# Side-chain substitutions in a minibinder for a SUKH-4 protein

The target is a SUKH-4 family immunity protein from Deinococcus.

Target sequence: MSTSVNELEQLICQEWHGQLLQQTGNPAVLNRVTLDFLERVGLPEKATDGAMFNMAFLPADQFQSVVDAVDRGTVIGTVDHEHPLVVRESDGFVFIAEKSPWFFLNSSLTALLGCVAMYHREFILNPEDAGEPDGGDDADGIGTPVTRARAQRLRERLEHLDADALNPALGDADGVTYWGFIVEEIEAGII

Starting binder sequence: MTKEELAKFLEKMIKETGSFDKAREIAKEIFGNNPEYKELYKLALKKIDFFERKDKLLSGGKIKN

Predicted structure:
Amino acid sequence: MSTSVNELEQLICQEWHGQLLQQTGNPAVLNRVTLDFLERVGLPEKATDGAMFNMAFLPADQFQSVVDAVDRGTVIGTVDHEHPLVVRESDGFVFIAEKSPWFFLNSSLTALLGCVAMYHREFILNPEDAGEPDGGDDADGIGTPVTRARAQRLRERLEHLDADALNPALGDADGVTYWGFIVEEIEAGII
Amino acid sequence: MTKEELAKFLEKMIKETGSFDKAREIAKEIFGNNPEYKELYKLALKKIDFFERKDKLLSGGKIKN
């Protein structure tokens, strides 16, 4: 637990060096783990940029409480300029909450930012894994040995950083989590 | 054209037309009738399919087919 949190925070600080705004006076509806992260580490000042999604975070005085049938949470930002990013009060799980049920993303805000940092540095900025069509045997359109290996590396990195990121029990009706969808996109050579 | 440039172009077309099927028609007109763009056209269709799946997963299908 503490070793994984340290690794996640190192990824976050390396990715957003000098651009994290620590926040105090955060809304009371956030759970203790989330409040500690916001006060000690903070959130990126500027919107993230990436092939899979763009995140933008609200200032703490603009965080908004949200409730659906059984869950309470706090809107702390958006994904892709429109989908609410919500931290659930009870356990700190992070969701994309456009509609009910909320769509699971990561088991904590720390895990989300760490996984996004890892993904950006190791998969988006790595030109040797850029996934050009290689002209090889891709008759099925599912991907090539290169893109399948790349997807497996992403799966392994995600499972290490957040054991719940690919957990089918937290996925949609087909057991697919948001990160699971991204892994599939990598395998297909889309990203 | 990079994968990122293609994705941004297709996302714009989907947004402007309000339809994944119209975006596929545009992709066919631009890329699908020229043999030099065969691989780019295949990639474009895959990207539109993934944008459509993403729309269903995140919003329940706001954009038309």

All structures and binding outcomes described here come from modeling, not measurement.

## K3Q, K47Q, K54I and L57A

These substitutions bring a large predicted loss against the starting design, which remains the baseline. The variant has no reliable binding pose. In the baseline, binder Lys3 and Lys47 hydrogen-bond to the target backbone, Lys54 pairs with target Asp80, and Leu57 rests against target Phe103 and Phe181. Isoleucine cannot form a salt bridge and alanine covers little surface, so several losses may add up.

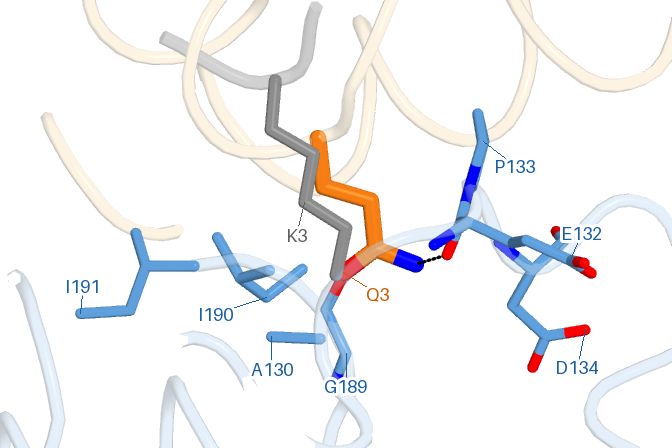
K3Q near target Gly189 and Ile190, with the old side chain gray, the new one orange and target residues blue. These views use one predicted model apiece and draw its polar contacts as dashes; some don't hold up in repeat predictions, and the text doesn't count them.

## L57R

Predicted affinity is lower with L57R, and the baseline keeps leucine. Arginine at this third-helix position retains the contacts with target Phe103 and Phe181, reaches Val176 and forms a salt bridge with Asp172. Extra contacts need not help: pulling a charged group partly out of water beside aromatic rings may cost more than the salt bridge returns.

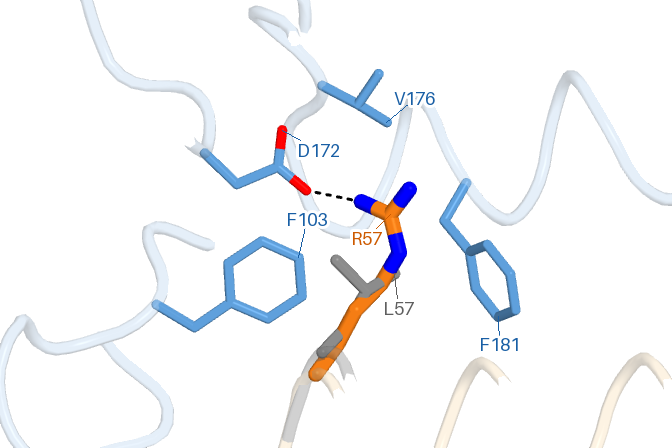
L57R among target Phe103, Asp172, Val176 and Phe181.

## K3H, K54R, L57F and S59L

This variant is predicted to destabilize the complex severely and is dropped. Arginine preserves the charge of binder Lys54, and phenylalanine the hydrophobicity of Leu57, but both are bulkier. The other substitutions alter the binder's contacts with target Gly189 and Glu98. With no dependable pose, the cause stays unresolved.

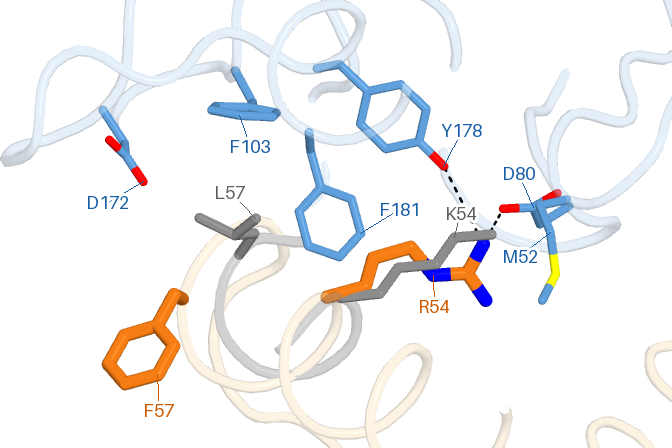
K54R and L57F near target Asp80, Phe103 and Phe181.

## E4Q, E11Y, K46V and S59T

The result is a predicted gain, and this variant becomes the baseline. In the binder's first helix, Glu4 and Glu11 had no steady target contacts. Now Gln4 lies against target Ala51 and Tyr11 hydrogen-bonds to target Glu82, which also gains a salt bridge from binder Lys15. Removing negative charges beside an acidic surface plausibly helps.

Binder Val46 keeps its packing against target Ile190 while giving up lysine's salt bridge to Asp138 and hydrogen bond to the Ala188 backbone. Binder Thr59 touches target Glu98, as serine did. The gain belongs to the set as a whole.

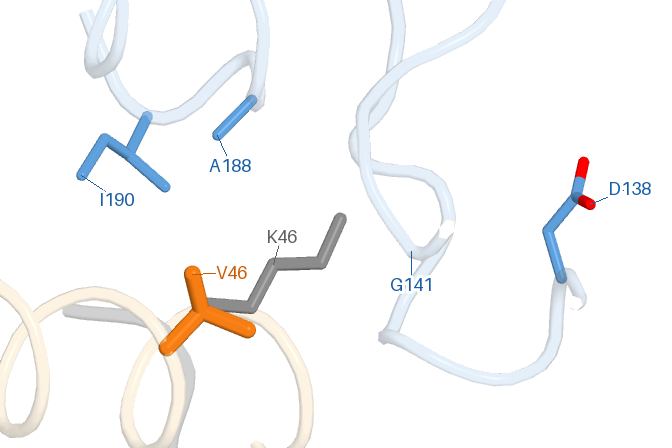
K46V near target Asp138, Ala188 and Ile190.

## K3Y, K8R and Y11D

Predicted affinity falls sharply, so the baseline stands. Binder Tyr3 leans on target Ala130 in place of lysine's hydrogen bonds to the Gly131 and Gly189 backbone. Binder Arg8 and Asp11 find no steady partner, and both Tyr11's hydrogen bond and Lys15's salt bridge to target Glu82 disappear, perhaps because aspartate repels that glutamate. Binder Gln4 also leaves target Ala51, while Val46 picks up target Ile142.

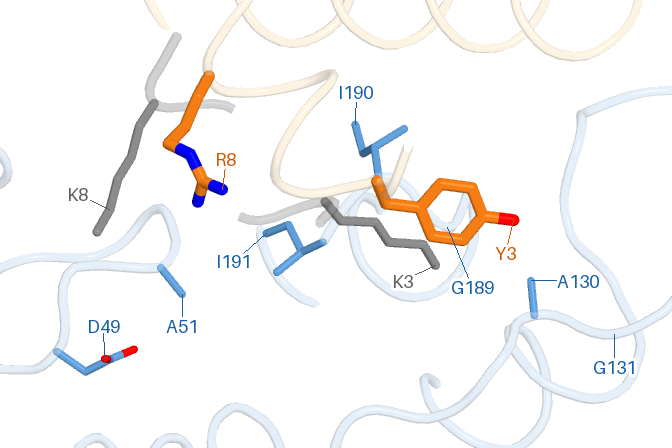
K3Y and K8R with target Asp49, Ala130, Gly131 and Gly189.

## Y11K, K42Y, L58T and K62R

This combination is predicted to be highly damaging and is set aside, with no credible pose. Baseline Leu58 fits among target His83, Ile96, Phe103 and Tyr178, a largely nonpolar pocket that the smaller, more polar threonine probably fills poorly. However, binder Tyr11 and Lys62, partners of target Glu82 and Glu98, change too, as does the noncontacting Lys42.

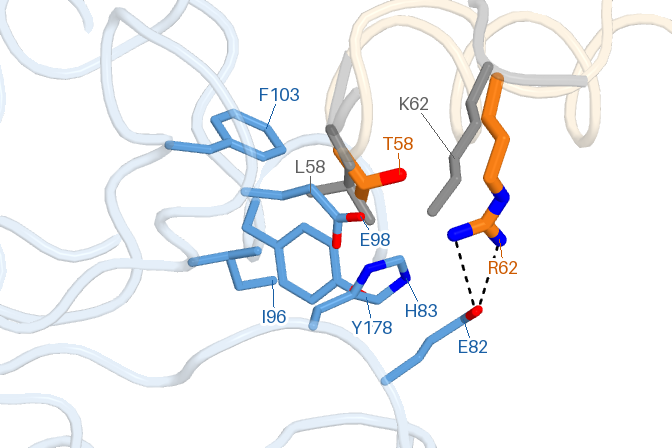
L58T and K62R near target His83, Ile96, Glu98, Phe103 and Tyr178.

## Q4R, L43F, F51Y and L58K

A large predicted loss leaves the baseline in place. Lysine would bring a charge into the pocket that holds binder Leu58. The other substitutions enlarge binder side chains that lie against the target: Gln4 on Ala51, Leu43 on Pro133 and Ile190, and Phe51 on Met52. Charge burial and crowding are both possible, but the pose is too uncertain to tell.

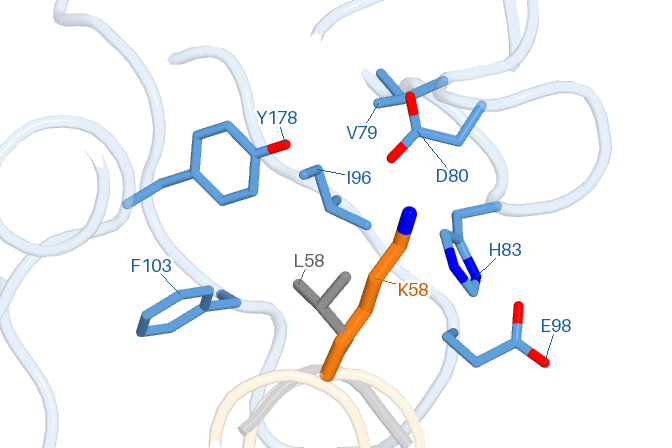
L58K, superimposed on the baseline pose, among target His83, Ile96, Phe103 and Tyr178.

## K15Y, L43I, F50Y and L58D

Predicted affinity is much lower, no convincing pose emerges, and the variant is discarded. Aspartate at binder position 58 would pay heavily for shedding water in a nonpolar pocket. F50Y adds a hydroxyl to a ring nestled among target Phe181, Glu184, Glu185, Ala188 and Ile190. K15Y removes the charge that pairs with target Glu82, and L43I changes the branching beside target Pro133.

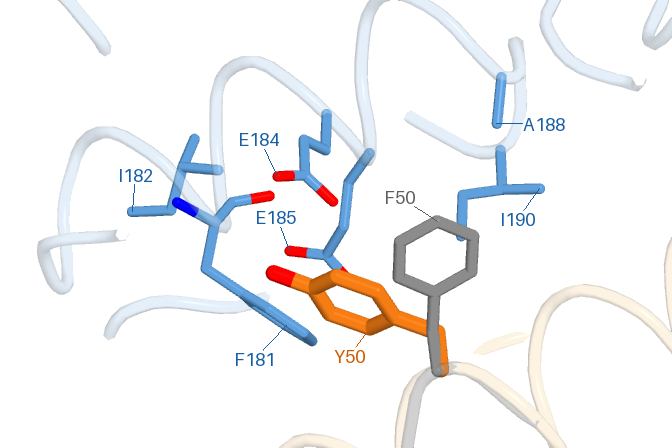
F50Y, overlaid on the baseline pose, near target Phe181, Glu185, Ala188 and Ile190.

## Q4F, L43Y, K47L and L57D

These substitutions are predicted to destabilize the complex greatly and are not kept. The pose is again unreliable. Baseline Leu57 touches target Phe103, Phe181 and Asp172, so aspartate would exchange nonpolar packing for likely repulsion. New rings at binder positions 4 and 43, or leucine at 47 beside target Ile190, could also contribute.

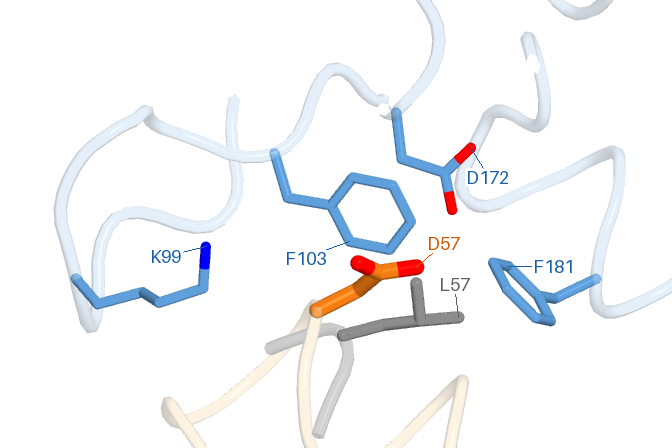
L57D near target Phe103, Asp172 and Phe181.

## K8D

K8D is predicted to be tolerated, with essentially no change, and the baseline keeps lysine. Binder Lys8 only grazes target Asp49, and aspartate makes no steady contact. Binder Phe51 also loses touch with target Met52. That a charge reversal matters so little suggests position 8 is peripheral.

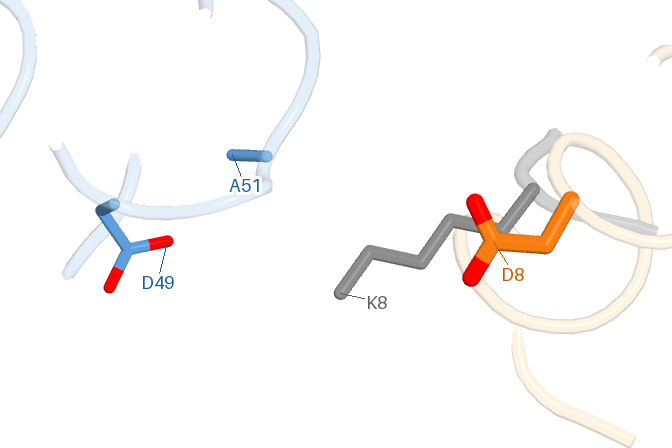
K8D near target Asp49 and Ala51.

## K8V, G60N and K62T

The outcome is a large predicted loss with no trustworthy pose, and the baseline is unchanged. In the binder's C-terminal loop, threonine cannot reproduce Lys62's salt bridge to target Glu98. Replacing binder Gly60, which brushes target Lys99, may also restrict the loop's backbone. These seem likelier causes than valine at the peripheral position 8, though none is tested alone.

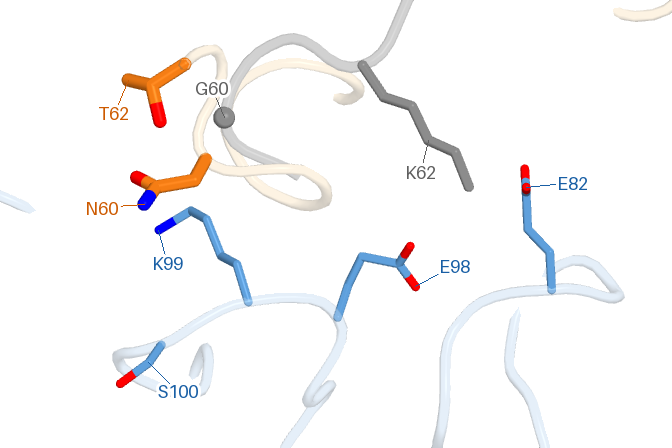
K62T and G60N, placed on the baseline pose, near target Glu98 and Lys99.

## K3R, L43N, F50Y and F51I

This set is predicted to be very damaging and is rejected. Arginine changes the geometry of the binder's hydrogen-bond donor to target Gly131 and Gly189. Asparagine makes binder position 43 polar beside target Pro133 and Ile190, and both of the binder's interface phenylalanines are altered. Poorer packing is plausible, but no well-defined pose is available to confirm it.

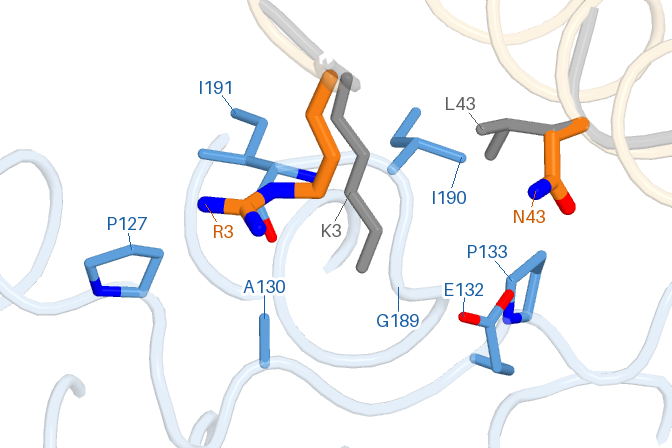
K3R and L43N, mapped onto the baseline pose, near target Pro133, Gly189 and Ile190.

## I30R, Y37Q and K47M

Predicted affinity is higher, and all three substitutions enter the baseline. Binder Met47 packs against target Ile190 as lysine did, and an uncharged, flexible chain may suit that nonpolar neighbor. Binder positions 30 and 37 make no steady target contact before or after, while Gln4 loses its contact with target Ala51. The contacts do not reveal which substitution is responsible.

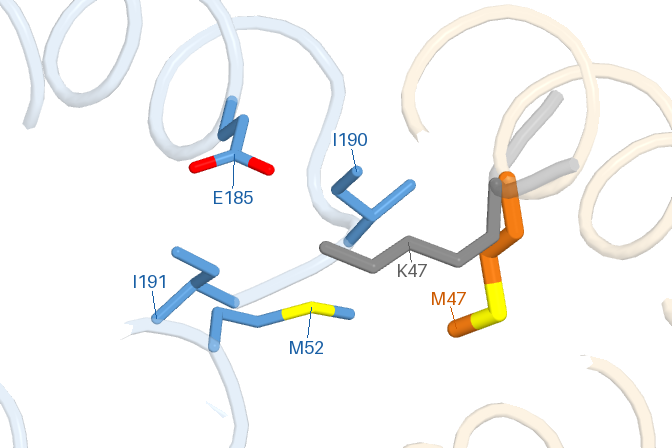
K47M near target Met52, Glu185 and Ile190.

## D21N

D21N is predicted to be advantageous and is carried forward. Neither aspartate nor asparagine at this position in the binder's second helix steadily touches the target, so contacts do not explain the result. Removing a negative charge might ease long-range repulsion from the acidic target or affect the binder's own fold.

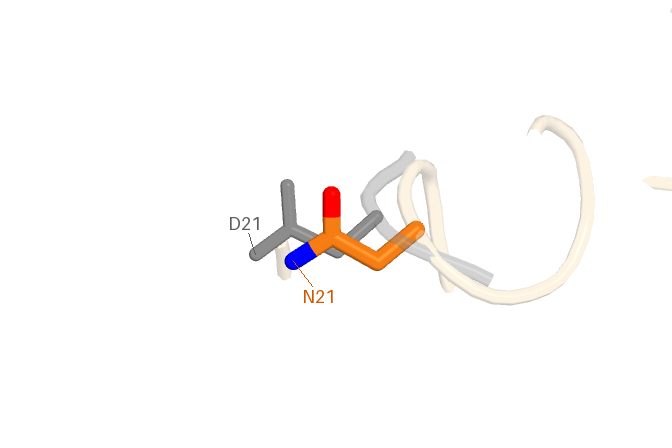
D21N, with no target residue close enough to be drawn.

## A7G, K8D, G18Q and E52Q

Together these are predicted to stabilize the complex, and the variant becomes the baseline. Binder Ala7 had packed against target Met52, whereas Gly7 and Asp8 just skim target Ala51. Binder Gln18 and Gln52, like their predecessors, have no steady target contacts.

Elsewhere, binder Tyr11 gains packing against target His81, and Lys54 trades contact with target Tyr178 for a salt bridge to Glu185. A small shift in how the helices sit may account for the gain. K8D was neutral alone on an earlier baseline, which suggests it is not the main cause.

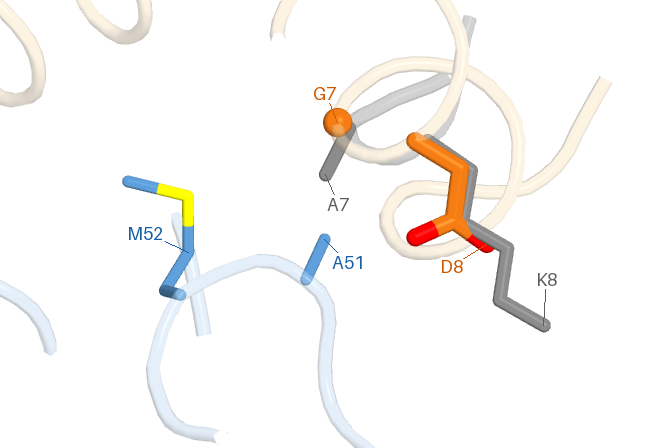
A7G and K8D beside target Ala51 and Met52.

## The resulting design

The best design carries E4Q, A7G, K8D, E11Y, G18Q, D21N, I30R, Y37Q, K46V, K47M, E52Q and S59T. Its predicted affinity is far higher than that of the starting design, and its interface is modeled with confidence.

Final binder sequence: MTKQELGDFLYKMIKETQSFNKAREIAKERFGNNPEQKELYKLALVMIDFFQRKDKLLTGGKIKN

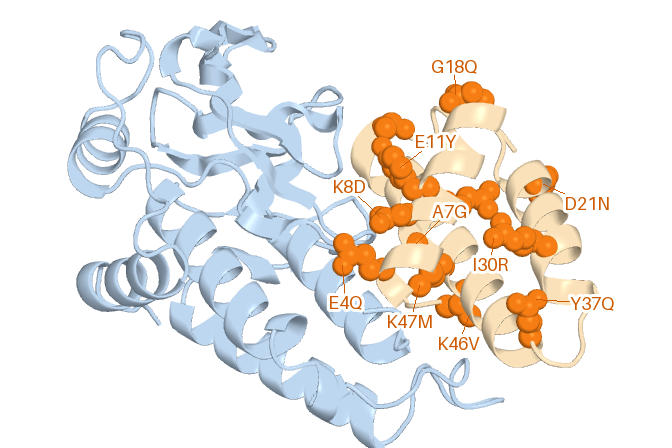
The whole complex, with the target pale blue, the binder pale orange and side chains that differ from the start as orange spheres.

## What this target wants from a binder

The predictions favor a nonpolar face on the binder's third helix. Phe50 lies along the target helix bearing Phe181 and Ala188, Leu57 covers target Phe103 and Phe181, and Leu58 fills the pocket of target His83, Ile96, Phe103 and Tyr178. Binder Leu43, Val46 and Met47 gather around target Ile190, and Phe51 meets target Met52.

Around this core, the models favor positive charges and hydrogen-bond donors. Binder Tyr11 and Lys15 engage target Glu82, Arg53 pairs with target Glu184, Lys54 with target Asp80 and Glu185, and Lys62 with target Glu98. Binder Lys3 and Gln4 hydrogen-bond to the target backbone at Gly189 and Asp49.

The predictions argue against charged side chains at binder position 57, polar or charged ones at 58, and an acid at 11. Every variant that replaces binder Lys3, Leu43, Phe50, Phe51, Lys54 or Lys62 also shows a large predicted loss. Apart from L57R, these warnings rest on combined substitutions, so they mark residues worth preserving without showing that each is essential.